The binder covered a surface of the Enterobacteriaceae head completion/stabilization protein made up of a loop near the N-terminus, a largely hydrophobic helical face and an acidic stretch of another helix.

Target sequence: MNHPSMPFSGRGIEYQNVPVKNGISFWPDLNLAEFQKQRALPPNMDNSVMVIALLASVKEINDALGDVVRTHSAKGYATAKDVPGASAGDENELTAQYKKAVYARAKADLMGEFQTIGRRDTIPGQEGSDTRESLLAEASLVLRNMQGYGRVGIYKI

Starting sequence of the 72-residue minibinder: SSRDRSREIILELIAQNPEVHKLVIELFEKGFSKSEIAEIIEEALEEIEARGASSPSDIERILRRVLERYIS

Predicted starting complex, target first:
Amino acid sequence: MNHPSMPFSGRGIEYQNVPVKNGISFWPDLNLAEFQKQRALPPNMDNSVMVIALLASVKEINDALGDVVRTHSAKGYATAKDVPGASAGDENELTAQYKKAVYARAKADLMGEFQTIGRRDTIPGQEGSDTRESLLAEASLVLRNMQGYGRVGIYKI
Amino acid sequence: SSRDRSREIILELIAQNPEVHKLVIELFEKGFSKSEIAEIIEEALEEIEARGASSPSDIERILRRVLERYIS
Repeated sequence: MNHPSMPFSGRGIEYQNVPVKNGISFWPDLNLAEFQKQRALPPNMDNSVMVIALLASVKEINDALGDVVRTHSAKGYATAKDVPGASAGDENELTAQYKKAVYARAKADLMGEFQTIGRRDTIPGQEGSDTRESLLAEASLVLRNMQGYGRVGIYKI
Repeated sequence: SSRDRSREIILELIAQNPEVHKLVIELFEKGFSKSEIAEIIEEALEEIEARGASSPSDIERILRRVLERYIS
């Protein structure tokens, strides 16, 4: 029961509550512990590697959502939290979708690096159902939902 | 340990400091992988230790200088 033993939860033993700044005031900041909990990341991953992946994902997602920000800002909303919609806990619909896309994309990138370094020989059945492809598809679907299903020249019904 | 403390300060800088954040993003734009950036961060940690830096401001200064070497 010494150092090599891990809890069966699979969420890692320690989560650090590290806020991750967004760089764009419209979108919420991210959080390392929130990322780790929601995506059940592999054990022993370096916290810095995970934060770096979050920054890369934030950049990619923010670049993809430029029109969304412009549209909401033109309506007078200063932040995603100000946009009307369903809410639950500390999130509204838009902030929850945003974080879902960022975290899915970030984990997909991390799983790509695992493939490069010869991952997957360790603990069969402990990765859950996420694959790189399923995470990328999830992020893409969420982005399309945030952009509306008929972005340019098509009205959402 | 001193190394562990420096690593925690670096983590917070990467996550929250606007200037460090910008440098990390610039490395991504130049094509560095997450693993390569993590190696650059380890290089910074070695330099921090070699200089005996322990204050957050000294650690930030060294971290930024090391990151900037790769951005040219």

All structures and effects on binding described here were computed, not measured at the bench.

In the starting model, binder helix 1 placed L11 against target N47 and V51, and A15 and Q16 along the target's P19–K21 loop. Helix 2 laid H21, V24, I25, F28 and E29 across target I52, L55, A56 and K59. On helix 3, K34 and S35 reached the acidic stretch around target E113. Each variant was compared with its parent sequence, the best design up to that point.

After A15→W + K34→H, the predicted affinity for the target was much lower. Binder A15 had touched target V20 and formed a backbone hydrogen bond with target K21, while binder K34 had stretched from target I52 to D109 and E113. The variant could not be placed reliably, and the effects of the two replacements could not be separated.

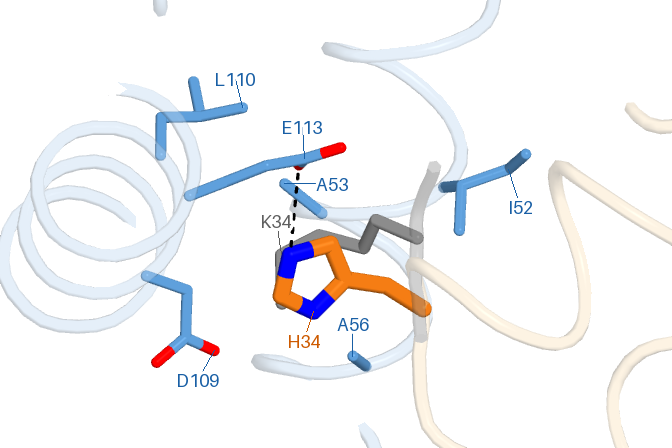
K34→H beside target I52, D109 and E113, with the old side chain gray, the new one orange and target residues blue. Only one of the repeated predictions is pictured each time, with dashes for its possible hydrogen bonds; the text counts only contacts that most of the models share.

In a word, the prediction for Q16→R was worse, and by a wide margin. Binder Q16 had rested against target P19, but arginine gave no dependable bound arrangement. A longer, positive side chain may have been unwelcome so near target K21.

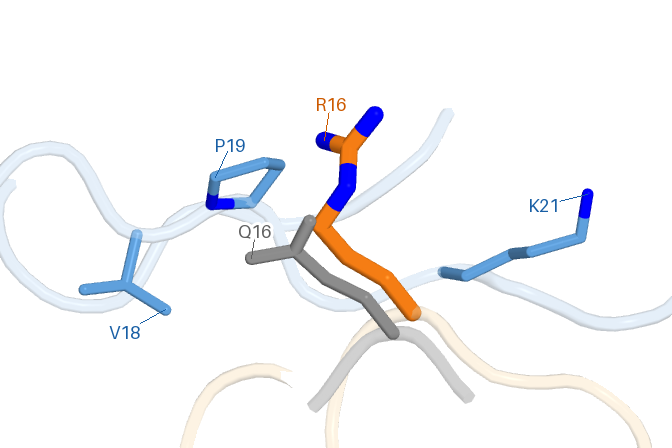
Binder Q16→R with target V18, P19 and K21.

What A15→L did to modelled binding was reduce it, and the binder's position became uncertain. Alanine had sat against target V20, where the two backbones came close enough to hydrogen-bond, so there was probably little room for leucine.

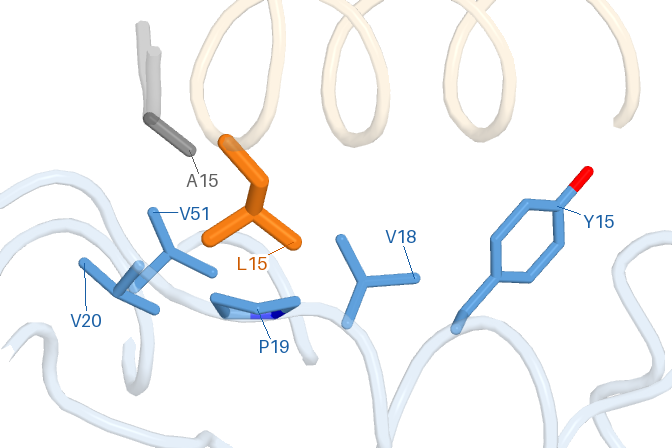
A15→L among target V18, P19, V20 and V51.

For the Q16→W + S35→N variant, predicted affinity fell steeply. In the parent sequence, binder Q16 had met target P19 and binder S35 had hydrogen-bonded to target E113. No trustworthy complex emerged to show whether the bulky ring, the longer polar side chain or both were responsible.

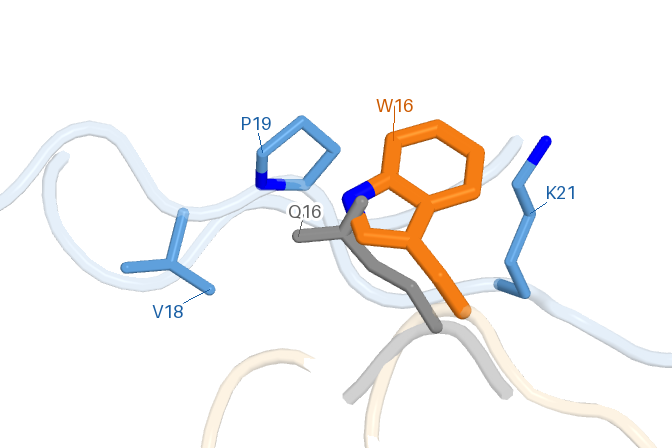
Binder Q16→W laid onto the parent's pose, near target V18, P19 and K21.

After S35→A + I41→V, the computed affinity was much higher. Binder A35 lacked the serine hydroxyl but hydrogen-bonded to target E113 through its backbone, while V41, like the isoleucine before it, only grazed target I52. Elsewhere, binder Q16 gained a hydrogen bond to the backbone of target P19, and binder K34 a salt bridge with target D109. The binder may have seated better as a whole, though neither replacement could be credited alone. This variant became the parent sequence.

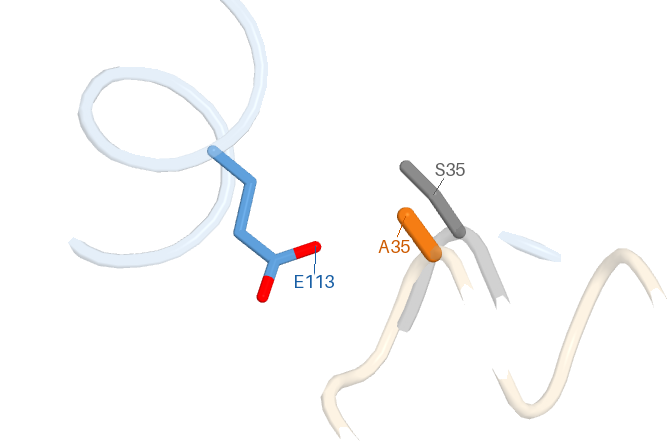
S35→A next to target E113.

Summed up in a word, the prediction for I25→M was worse. Methionine kept the isoleucine's contact with target K59 and also reached target L55, while binder H21 lost touch with target K21. The added contact may not have repaid that loss and the cost of ordering a more flexible side chain.

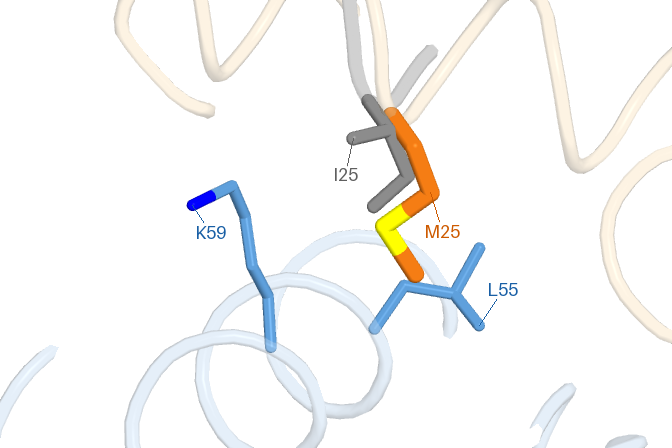
I25→M with target L55 and K59.

The effect of A15→T + H21→Y on modelled binding was a large reduction. Binder A15 had fitted closely against the target loop, and binder H21 had lain between target K21 and L55. Both replacements added bulk, so crowding was plausible, but the variant's placement was too uncertain to confirm it.

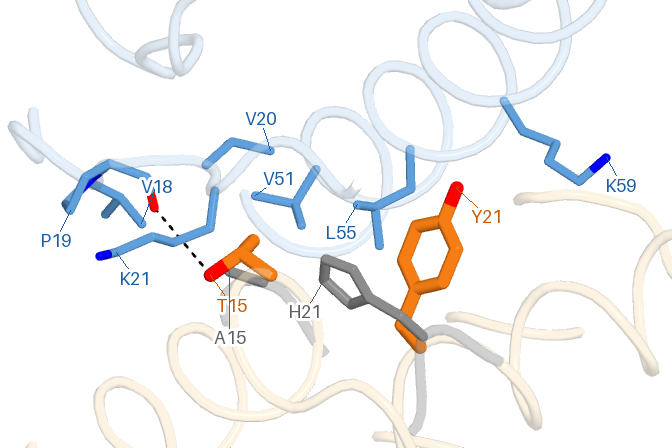
A15→T + H21→Y with target V20, K21, V51 and L55.

For the L11→E + A15→I variant, expected affinity dropped sharply, and no convincing complex was obtained. Glutamate put a charge where binder L11 had covered target N47 and the nonpolar V51, and isoleucine put a branched side chain where alanine had met target V20. Either could have caused the drop.

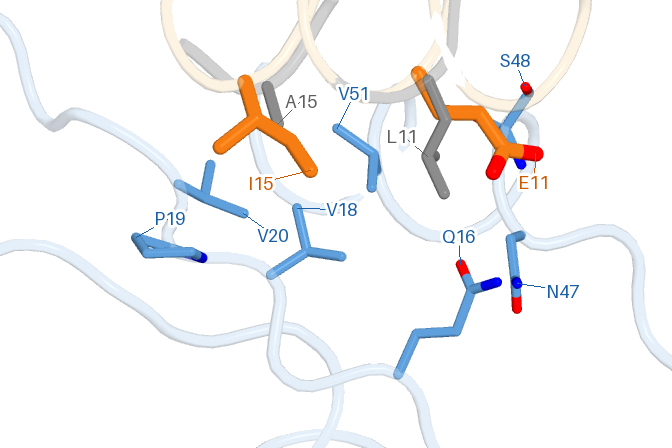
L11→E + A15→I overlaid on the parent's pose, with target V20, N47 and V51.

After I14→H, the predicted affinity was far lower. Binder I14 had leaned on target V51, whereas the histidine variant found no well-defined position. A polar ring was presumably a poor substitute for an aliphatic side chain on this hydrophobic face.

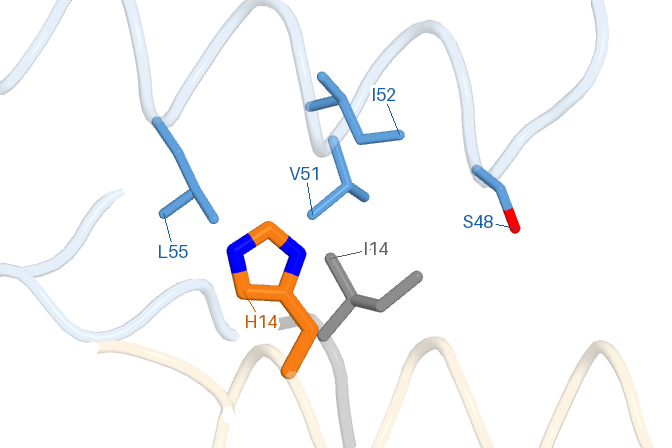
I14→H laid onto the parent's pose, near target V51, I52 and L55.

The short verdict on L11→V + K34→V was much worse predicted binding. Valine shortened both binder L11, which had reached target N47 and V51, and binder K34, which had lain across target I52, A53 and A56 and paired with D109. Without a reliable model of the complex, the loss could not be assigned to either position.

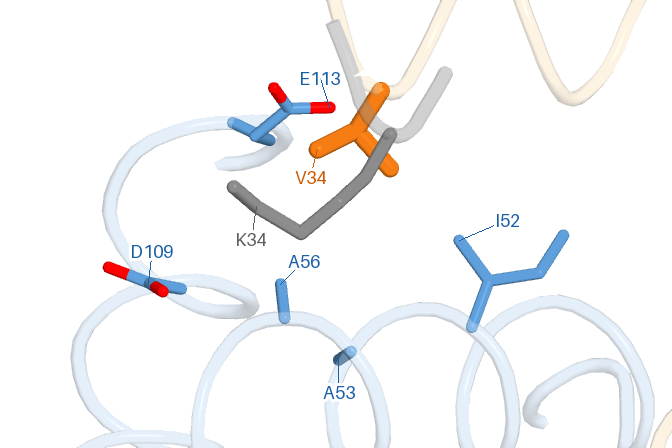
K34→V overlaid on the parent's pose, with target I52, A56, D109 and E113.

What I37→V did to computed binding was improve it. Both side chains touched target I52, so the contacts did not explain the gain, although one fewer carbon may have eased a tight fit. V37 was carried forward into the parent sequence.

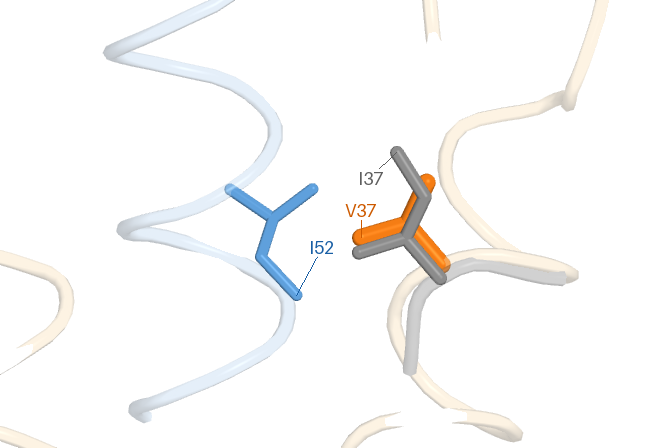
I37→V beside target I52.

For the L11→I + A38→P variant, predicted affinity fell a long way. Binder I11 kept target N47 but exchanged V51 for V18 and S48. Binder P38 pressed on target V49 and I52, which alanine had only brushed. Meanwhile, binder K34 left target I52, and both K34 and A35 lost their backbone hydrogen bonds to target E113. Proline may have distorted helix 3, though its effect was not isolated from the shift at position 11.

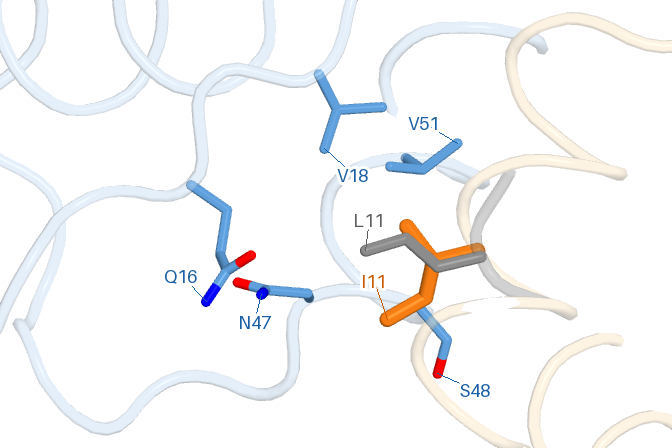
L11→I among target V18, N47, S48 and V51.

After I14→D + Q16→P, the modelled affinity was much lower, with no credible binding position. Aspartate brought a charge to a hydrophobic contact. Proline removed the binder glutamine that had hydrogen-bonded to the backbone of target P19 and touched target K21, and it may also have strained helix 1. Their separate contributions remained unknown.

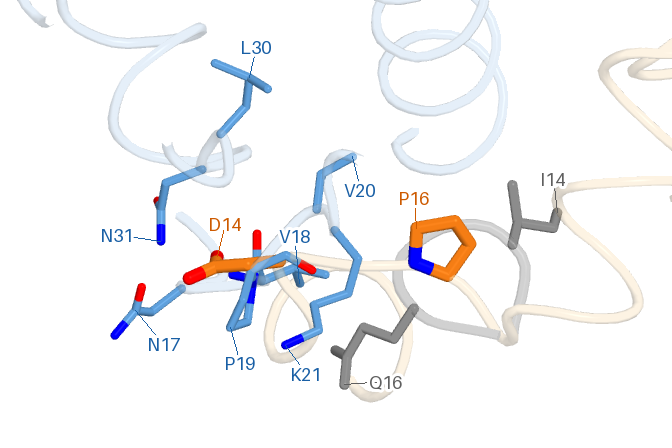
Binder I14→D + Q16→P laid onto the parent's pose, near target V18, P19, V20 and K21.

Put briefly, A35→Y was predicted to be far worse. Alanine had touched target F114 and I117 and made a backbone hydrogen bond to target E113, whereas tyrosine merely rested against E113. Binder K34 also lost packing against target A56 and E113. The rigid aromatic ring seemed to keep this end of helix 3 from settling onto the target.

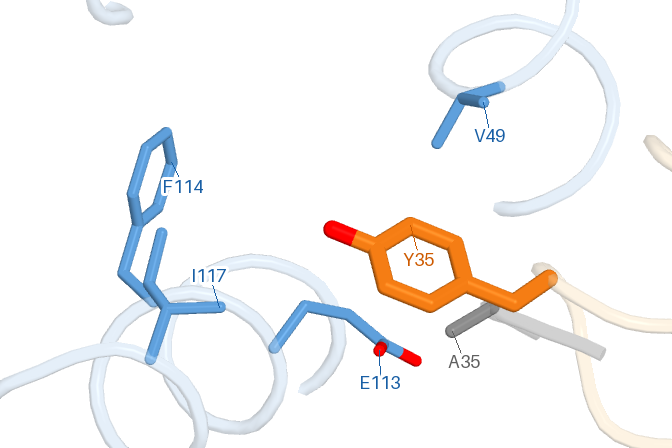
A35→Y with target V49, E113, F114 and I117.

The effect of H21→Q + K34→P on predicted binding was to improve it. Binder Q21 kept the contact with target L55 and hydrogen-bonded to the backbone of target K21. Binder P34 gave up lysine's salt bridges with target D109 and E113 and nestled against target A56, E113 and F114, while binder I14 gained a contact with target I52. Proline is generally well tolerated at the start of a helix, which may have suited it here, but neither replacement was tested alone. Both entered the parent sequence.

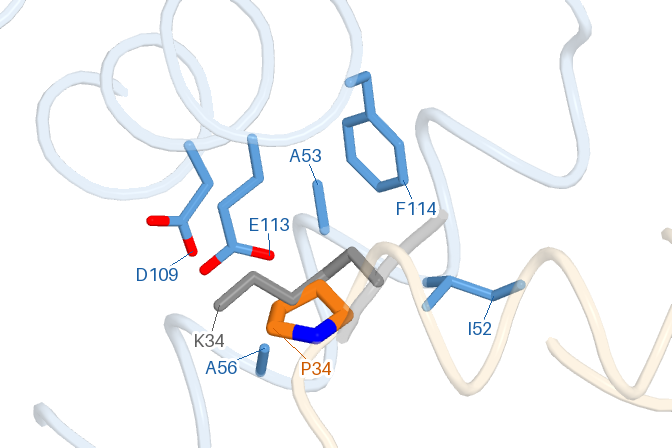
K34→P among target A56, D109, E113 and F114.

For the A35→K variant, computed affinity stayed about level. Lysine preserved the backbone hydrogen bond and the packing against target E113, but lost target F114 and formed no salt bridge. Its flexibility may have let it fit where tyrosine had not. The parent sequence kept A35.

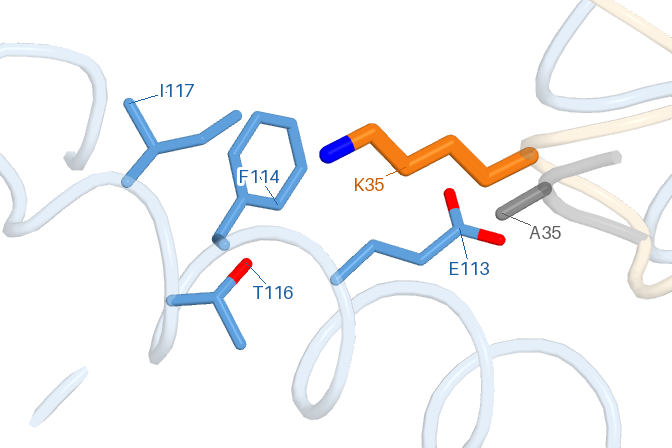
A35→K with target E113, F114, T116 and I117.

The best design overall carried H21→Q + K34→P + S35→A + I37→V + I41→V and was predicted to bind far better than the starting one.

Final sequence: SSRDRSREIILELIAQNPEVQKLVIELFEKGFSPAEVAEIVEEALEEIEARGASSPSDIERILRRVLERYIS

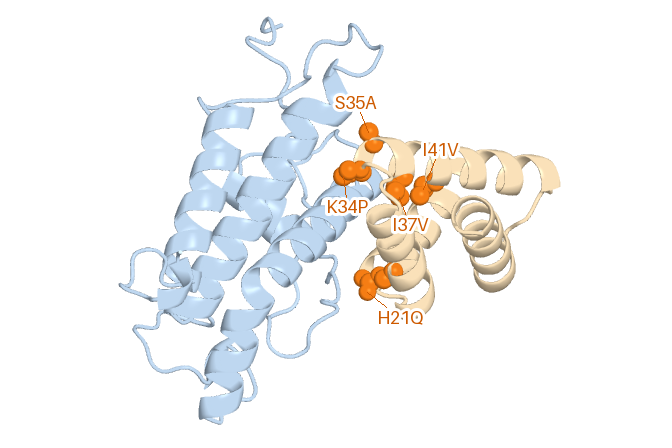
The final complex, with the target pale blue, the binder pale orange and side chains that differ from the start as orange spheres.

On binder helix 1, the predictions favored aliphatic L11 and I14 against target V51, a small A15 where the backbone bonded to target K21, and a neutral, polar Q16 beside target P19. In the final model, binder R7 also paired with target D46, and binder E8 hydrogen-bonded to the target's own Q16, though neither was varied.

On helix 2, the favored design used Q21 to link the target loop to target L55, and isoleucine fared better than methionine at position 25, beside target K59. Binder V24 and F28, also never varied, covered the hydrophobic face around target I52, L55 and A56.

On helix 3, the predictions favored compact residues: P34 and A35 against target E113 and F114, and V37 on target I52. The backbone hydrogen bond from position 35 to target E113 was present in every improved design, whereas the salt bridges from position 34 were dispensable, at least alongside Q21.

The clearest things to avoid in the binder, according to the predictions, were a bulkier residue at 15, a polar ring at 14, arginine at 16 and a large aromatic ring at 35. Replacing L11 and placing proline at 16 or 38 also looked unfavorable, though that evidence came only from paired replacements.